The target is the ribosome silencing factor from Marasmitruncus massiliensis.

Target sequence: MNALTAIEKVHAVASMLNNKKAKDITAIEIKDLTTLGDYFIIASGSSSTQVKALCDAVEDGMTSLGFEPLRVEGYQSGMWVVLDYTEIIVHLFYEQTREFYSLERLWADAPKVALKLED

Starting minibinder sequence: SEAKEELEETKEEVKESKEEFEEEKEEFEEESVPFIRFAFRVILDAIDRYLNGAMDPKRVARLIEDLLEKASEYKVNLRPVRRALRLIRSQIPR

Predicted starting complex, target first:
């Protein structure tokens, strides 16, 4: 059922990533800065294998909630995987790749979403 | 006014550069890293927002500059983007 708002989807995805031990989970609101989507969710894995596992976890979790991605890019390399859910876009990076591209800097003026993640 | 006419001429030239960049996007072979595809989408969106008056030229220029620094490491023809960037910069107040 598609009763979830975009922000509720952000929190759901962040929880899925946290449960799979993703690092540095960050969400920013880009709605007023670009038409690519409403939110970016950005997280890191320590290896390409973990990045692929994080992608699988998000896809499985979102499918269970009734959502399929418009597109998935970069899965084979596992260096930077993009899951496009239209209003939310999930970026999964190998740690060093995230530092190199510094996506957050492109939208440093974007509001950050407060994520309530348990350790 | 004369400044308004120059702005409209600049926007027409930016639009032409955008169309050339779109052709580069269409000719780009399937890439193994999503950065270039991401950069195409972000740059084209930023130019559209500039053309529609939804984003000021300083913000657009900064966004494009940041992406070009990283895109220069790939074999992609970036001349149309650099031309659009120069035109957009010409409209930034001093």
């Amino acid at each position: 059922m598609n009763a979830l708002t975009a922000i509720e989807k952000v929190h759901a995805v962040a929880s899925m990533l946290n449960n799979k031990k993703a690092k540095d989970i960050t969400a920013i609101e880009i709605k007023d800065l670009t038409t690519l989507g409403d939110y970016f969710i950005i997280a890191s894995g320590s290896s390409s294998t973990q990045v692929k596992a994080l992608c699988d976890a998000v896809e499985d979790g979102m499918t269970s909630l009734g959502f399929e991605p418009l597109r998935v890019e970069g899965y084979q390399s596992g260096m930077w995987v993009v899951l496009d859910y239209t209003e939310i876009i999930v970026h999964l990076f190998y740690e060093q790749t995230r530092e190199f591209y510094s996506l957050e800097r492109l939208w440093a003026d974007a509001p950050k979403v407060a994520l309530k993640l348990e350790d | 006014s004369e400044a308004k006419e120059e702005l409209e001429e600049t926007k027409e030239e930016v639009k032409e550069s955008k169309e050339e960049f779109e052709e580069e996007k269409e000719e780009f072979e399937e890439e193994s890293v999503p950065f270039i595809r991401f950069a195409f989408r972000v740059i084209l969106d930023a130019i559209d927002r500039y053309l529609n008056g939804a984003m000021d030229p300083k913000r657009v220029a900064r966004l494009i500059e940041d992406l070009l620094e990283k895109a220069s490491e790939y074999k992609v023809n970036l001349r149309p983007v650099r031309r659009a960037l120069r035109l957009i910069r010409s409209q930034i107040p001093r």

All structures here are computed, and every verdict on binding is a prediction drawn from a modelled interface, not a measurement.

What happens if we mutate leucine 67 to valine in the binder's third helix? The variant ranks about level with the baseline, meaning the best design so far, here the starting one. Both side chains rest against the target's Leu106, so the shorter hydrophobic group seems sufficient. Leucine stays.

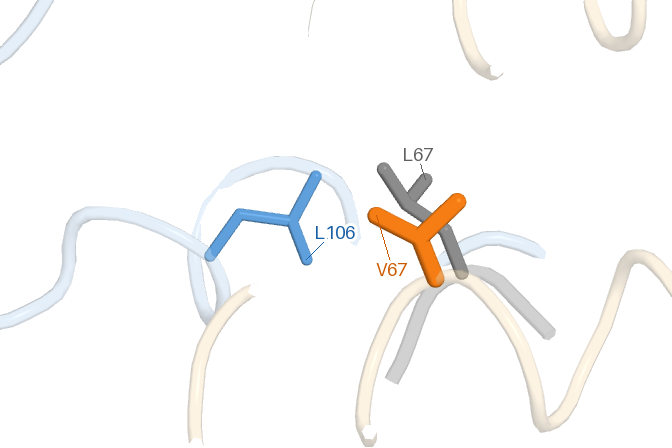
Leucine 67 to valine beside the target's Leu106, with the old side chain gray, the new one orange and the target blue. The close-ups each come from a single predicted structure, whose polar contacts are dashed; a bond that most other predictions lack is treated as absent in the text.

Nearby in that helix, what does changing glutamate 69 to proline do? Predicted affinity hardly moves, and the baseline stands. Neither residue holds a steady contact with the target, though the binder's Lys70 gains hydrogen bonds to the backbone of target Phe100 and Tyr101. Proline usually strains a helix, but no such cost shows in this ranking.

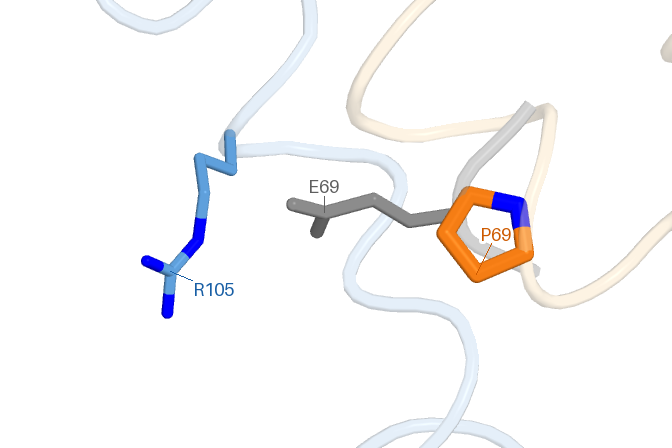
Glutamate 69 to proline, with the target's Arg105.

How does arginine 59 to tryptophan, also in the third helix, fare? It ranks far worse and is dropped. The arginine forms a salt bridge with the target's Asp109 and a hydrogen bond to the backbone of target Leu106. Tryptophan is bulky and uncharged, so it probably cannot replace this pairing, although the variant has no reliable bound model to inspect.

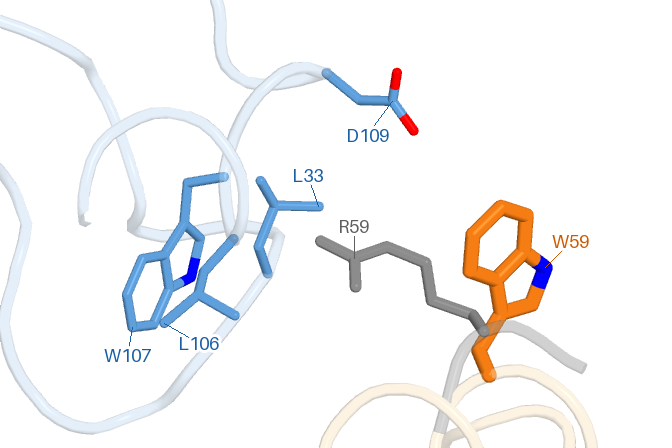
Arginine 59 to tryptophan, with the target's Leu33, Leu106, Trp107 and Asp109.

In the binder's second helix, what about aspartate 45 to glutamate? The modelled interface deteriorates, so aspartate remains. It nestles against the target loop of Thr34, Thr35 and Leu36, hydrogen bonding to both threonines. The variant's placement is uncertain, but since glutamate keeps the charge and adds a carbon, the likely problem is reach: these hydrogen bonds seem to suit a short side chain.

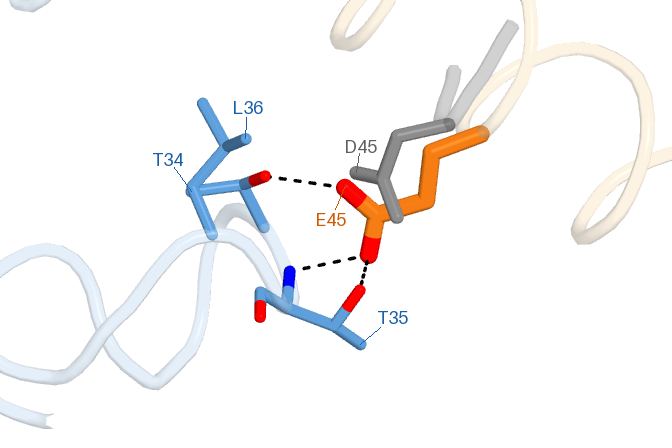
Aspartate 45 to glutamate, with the target's Thr34, Thr35 and Leu36.

What follows from phenylalanine 35 to tyrosine in the same helix? The ranking is essentially unchanged, and the mutation is not kept. Either ring lies against the target's Trp80 and Tyr101. The aromatic packing survives, and the added hydroxyl finds no hydrogen bond on the target.

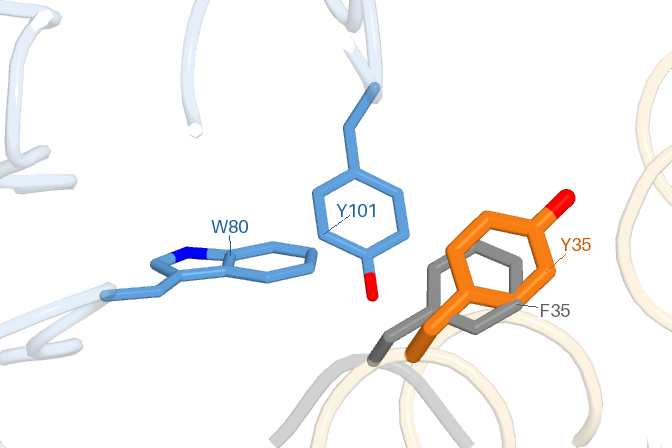
Phenylalanine 35 to tyrosine, with the target's Trp80 and Tyr101.

Further along that helix, how does arginine 49 to lysine compare? Predicted affinity is about the same, leaving the baseline in place. Arginine hydrogen bonds to the backbone of the target's Asp32 and leans on target Leu33 and Thr34, whereas lysine keeps only the Thr34 contact. The lost interactions may be minor, or offset by new packing between the binder's Phe38 and the target's Leu36.

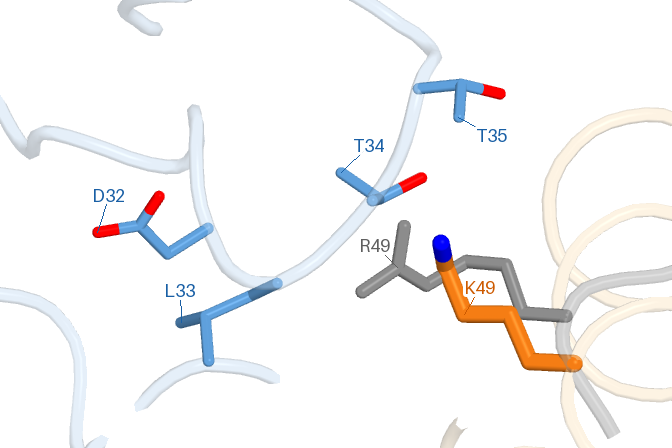
Arginine 49 to lysine, with the target's Asp32, Leu33, Thr34 and Thr35.

Back in the binder's third helix, what is the effect of glutamate 73 to aspartate? The variant ranks much like the baseline and is set aside. Glutamate only grazes the target's Phe100, and the shorter aspartate makes no lasting contact, so there seems little to lose.

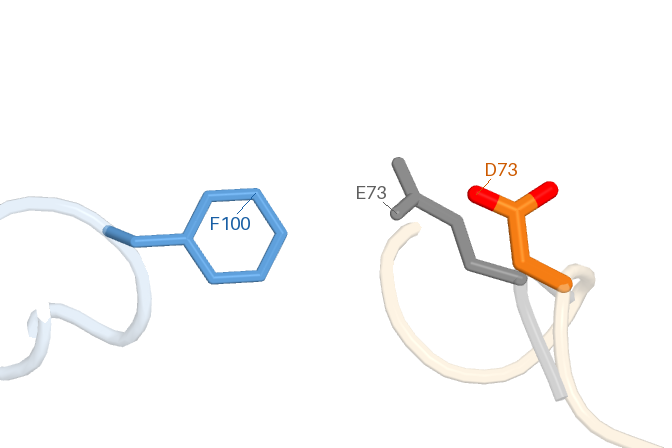
Binder glutamate 73 to aspartate, with the target's Phe100.

Suppose we change phenylalanine 38 to aspartate in the second helix: what then? The mutation is predicted to destabilize the complex and is discarded. The ring sits among the target's Phe40, Trp80, His91, Leu103, Leu106 and Trp107, a largely hydrophobic pocket. No dependable bound structure emerges for the variant, but aspartate would presumably leave the pocket underfilled and put a charge where water can scarcely reach it.

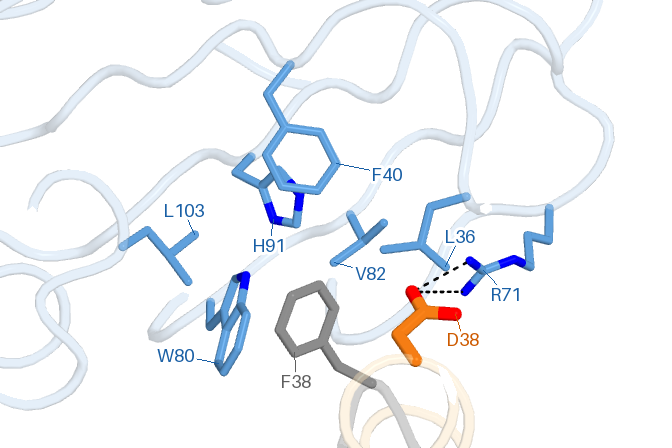
Phenylalanine 38 to aspartate, with target residues including Phe40, Trp80, His91 and Leu103.

And what of the opposite exchange, aspartate 45 to phenylalanine? This ranks far worse, so aspartate again stays. The variant cannot be placed on the target with confidence, but a phenyl ring has no way to make the hydrogen bonds to target Thr34 and Thr35. Together with the glutamate result, this suggests that the site needs both small size and polarity.

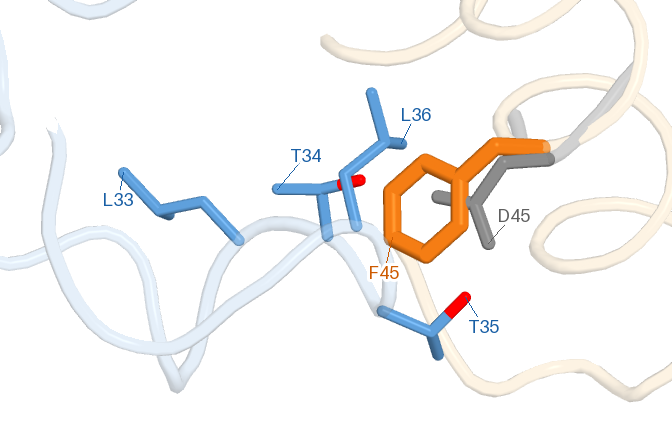
Aspartate 45 to phenylalanine, laid onto the earlier design's pose, with the target's Leu33, Thr34, Thr35 and Leu36.

Where does binder glutamate 73 to valine leave us? The modelled interface is neither better nor worse, and the baseline holds. Valine, like aspartate, loses the faint touch on the target's Phe100. With acidic and hydrophobic residues ranking alike, this position appears to contribute little.

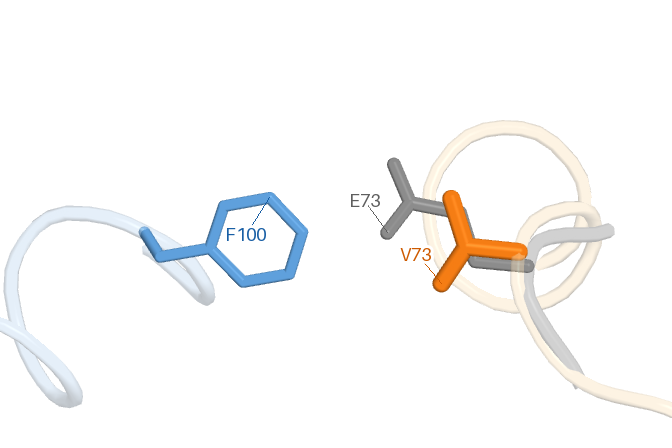
Binder glutamate 73 to valine, with the target's Phe100.

What comes of arginine 41 to lysine in the second helix? The variant ranks about even and is not adopted. Arginine makes a salt bridge with the target's Glu73 but also lies near the like charge of target Arg71. Lysine leaves both and settles against target Leu36, while the binder's Arg37 now approaches that same Arg71. In this design the gains and losses may roughly cancel.

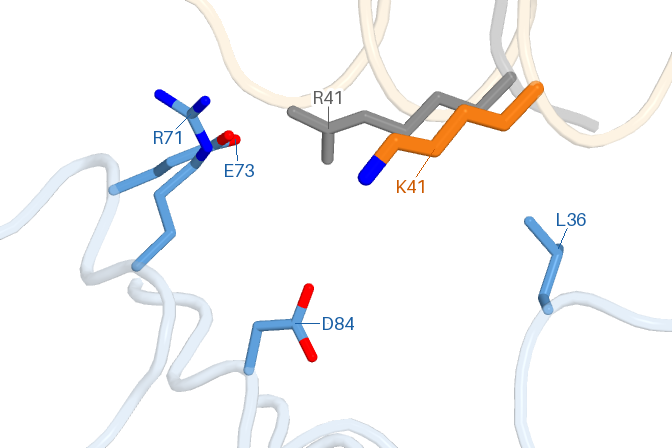
Arginine 41 to lysine, with the target's Leu36, Arg71, Glu73 and Asp84.

How does the third helix respond to aspartate 66 to glutamine? Predicted affinity stays roughly where it was, and so does the baseline. Both residues pack against the target's Leu106, which suggests that the negative charge is dispensable here.

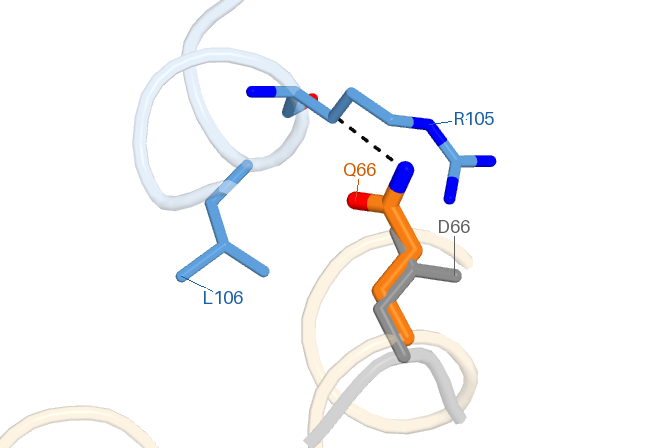
Aspartate 66 to glutamine, with the target's Arg105 and Leu106.

Toward the beginning of the second helix, what does serine 32 to glycine bring? The modelled interface improves, and this variant becomes the baseline. Serine has no steady target contact, while glycine just brushes the target's Gly74 and Ser77, and the binder's Val33 now packs against target Trp80 and Tyr101. Removing the side chain and freeing the backbone may let this stretch settle closer.

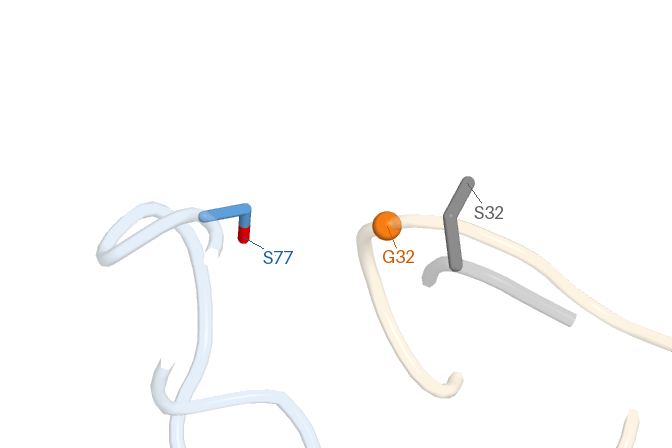
Serine 32 to glycine, with the target's Ser77.

With Gly32 in place, what happens on mutating leucine 63 to glycine in the third helix? Predicted affinity is much lower, and leucine is retained. It packs against the target's Leu106, and the variant yields no trustworthy bound model. Glycine removes the hydrophobic side chain and may also loosen the helix; either could explain the loss.

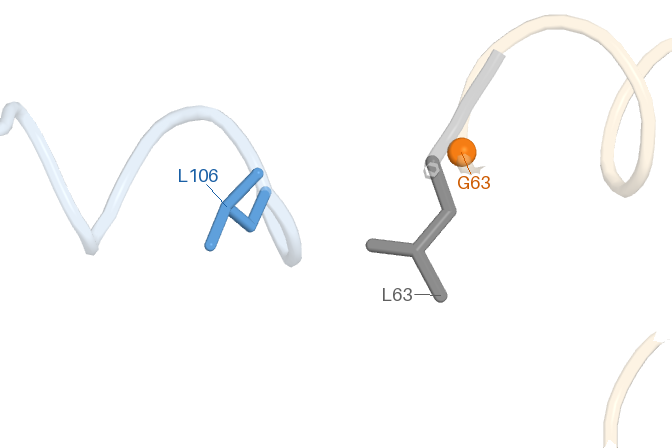
Leucine 63 to glycine, laid onto the earlier design's pose, with the target's Leu106.

How does arginine 41 to lysine behave on this baseline? This time it ranks worse, and arginine stays. Lysine again trades the salt bridge with target Glu73 for packing on target Leu36, and the binder's Arg37 picks up both that salt bridge and the like charge of target Arg71. Now, however, the binder's Val33 also loses its contacts. The mutation may be undoing the fit that came with Gly32, which would explain why it was harmless before.

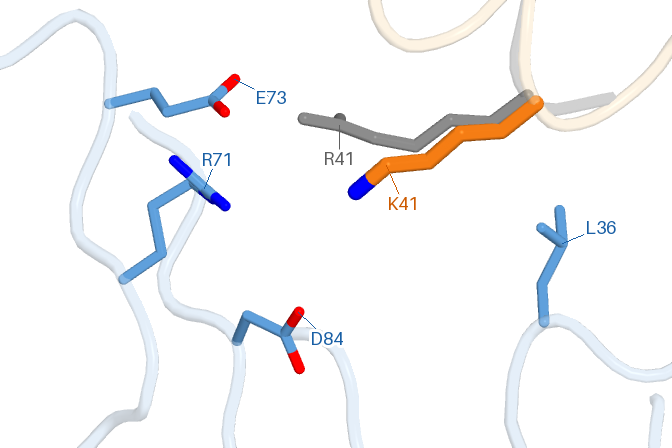
Arginine 41 to lysine in the Gly32 design, with the target's Leu36, Arg71, Glu73 and Asp84.

What about valine 33 to isoleucine, right beside the glycine? The modelled interface deteriorates, so valine remains. Valine lies against the target's Trp80 and Tyr101, but isoleucine finds no steady contact. The binder's Arg41 also loses its salt bridge, and its Val42 leaves target Leu36, hinting that the extra carbon shifts the helix.

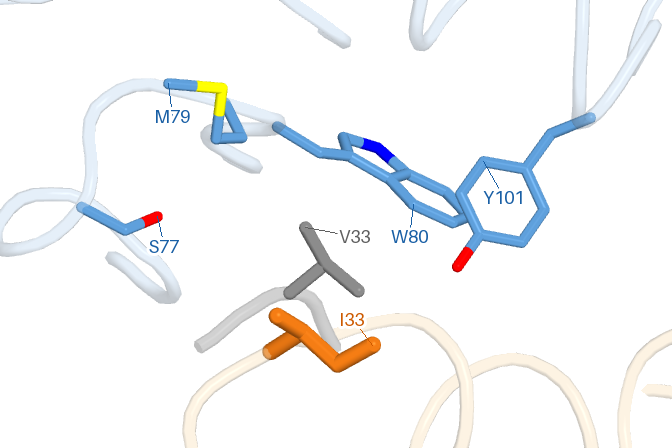
Valine 33 to isoleucine, with the target's Ser77, Met79, Trp80 and Tyr101.

One residue further on, what does proline 34 to valine do? The variant ranks far better and becomes the baseline. Valine packs against the target's Glu73 and Trp80 just as proline does, so the difference seems to lie nearby. The binder's Glu30 now meets target Gly74 and Gln76, hydrogen bonding to the latter's backbone. Unlike proline, valine has a backbone NH for helical hydrogen bonding, which may reshape this stretch and bring Glu30 into reach. The binder's Val33 loses its packing, so those contacts are evidently not essential.

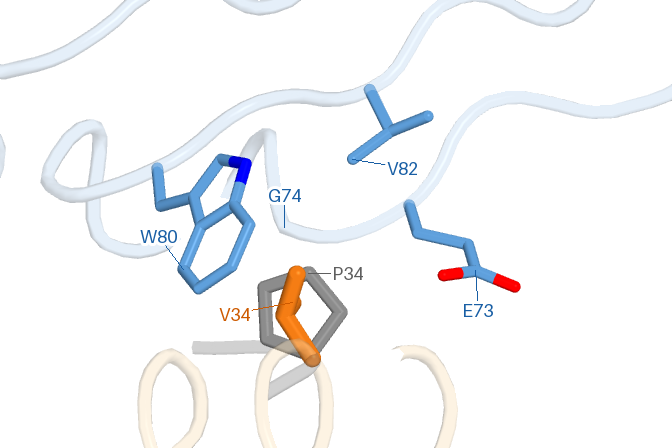
Proline 34 to valine, with the target's Glu73, Gly74, Trp80 and Val82.

With Gly32 and Val34 carried forward, how does isoleucine 36 to leucine in the same helix fare? Predicted affinity is little changed, and isoleucine stays. Neither residue engages the target steadily. The binder's Glu31 gains contacts with target Thr97 and Tyr101, while its Lys70 loses a hydrogen bond to the backbone of target Phe100, with no net benefit.

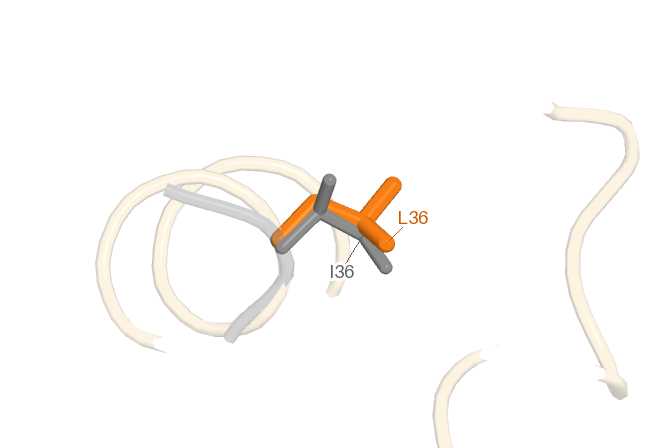
Isoleucine 36 to leucine, with no target residue near enough to draw.

Over in the first helix, what is the result of glutamate 8 to serine? The ranking holds steady, and the mutation is not kept. This position is away from the target. The same shifts at binder Glu31 and Lys70 appear as in the previous variant, so they probably reflect variation in the modelled structure more than either mutation.

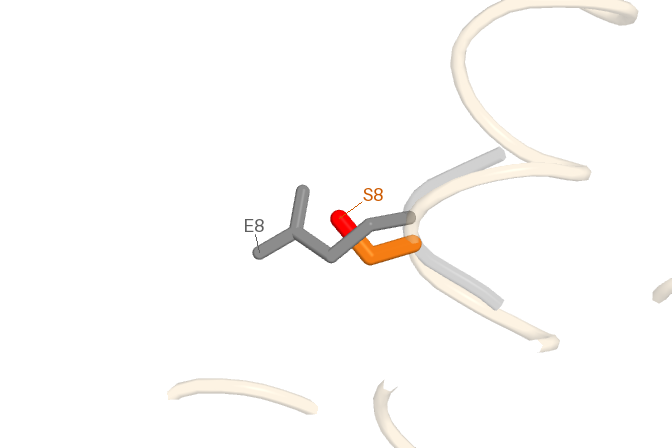
Glutamate 8 to serine, with no target residue near enough to draw.

The best design overall combines serine 32 to glycine with proline 34 to valine. It ranks far better than the start, and its interface is predicted with confidence.

Final sequence: SEAKEELEETKEEVKESKEEFEEEKEEFEEEGVVFIRFAFRVILDAIDRYLNGAMDPKRVARLIEDLLEKASEYKVNLRPVRRALRLIRSQIPR

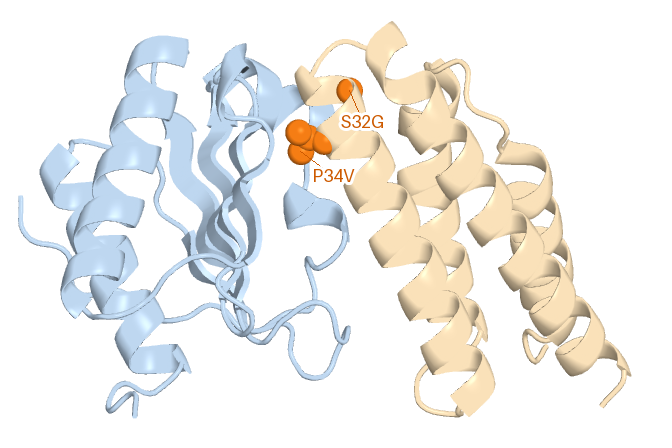
The final complex, with the target pale blue, the binder pale orange and the side chains that differ from the start as orange spheres.

What, then, does this target want from a binder? The predictions favor a large hydrophobic ring at binder position 38, filling the pocket around target Phe40, Trp80 and Trp107, and an aromatic residue at 35 against target Trp80 and Tyr101. The target's Leu106 is best met by leucine at 63, with leucine or valine at 67. Around this core, the models prefer a short aspartate at 45 for the target's threonine loop, arginine at 59 for target Asp109 and, once Gly32 is present, arginine at 41 for target Glu73. They also favor glycine at 32 and valine at 33 and 34, an arrangement in which the binder's Glu30 hydrogen bonds to target Gln76 and Ser77.

The predictions argue against a charge at binder position 38, a longer or bulkier residue at 45, tryptophan at 59, glycine at 63, isoleucine at 33 and proline at 34. Binder positions 8, 36, 49, 66, 69 and 73 tolerate the mutations tried, but none of those brings a predicted gain.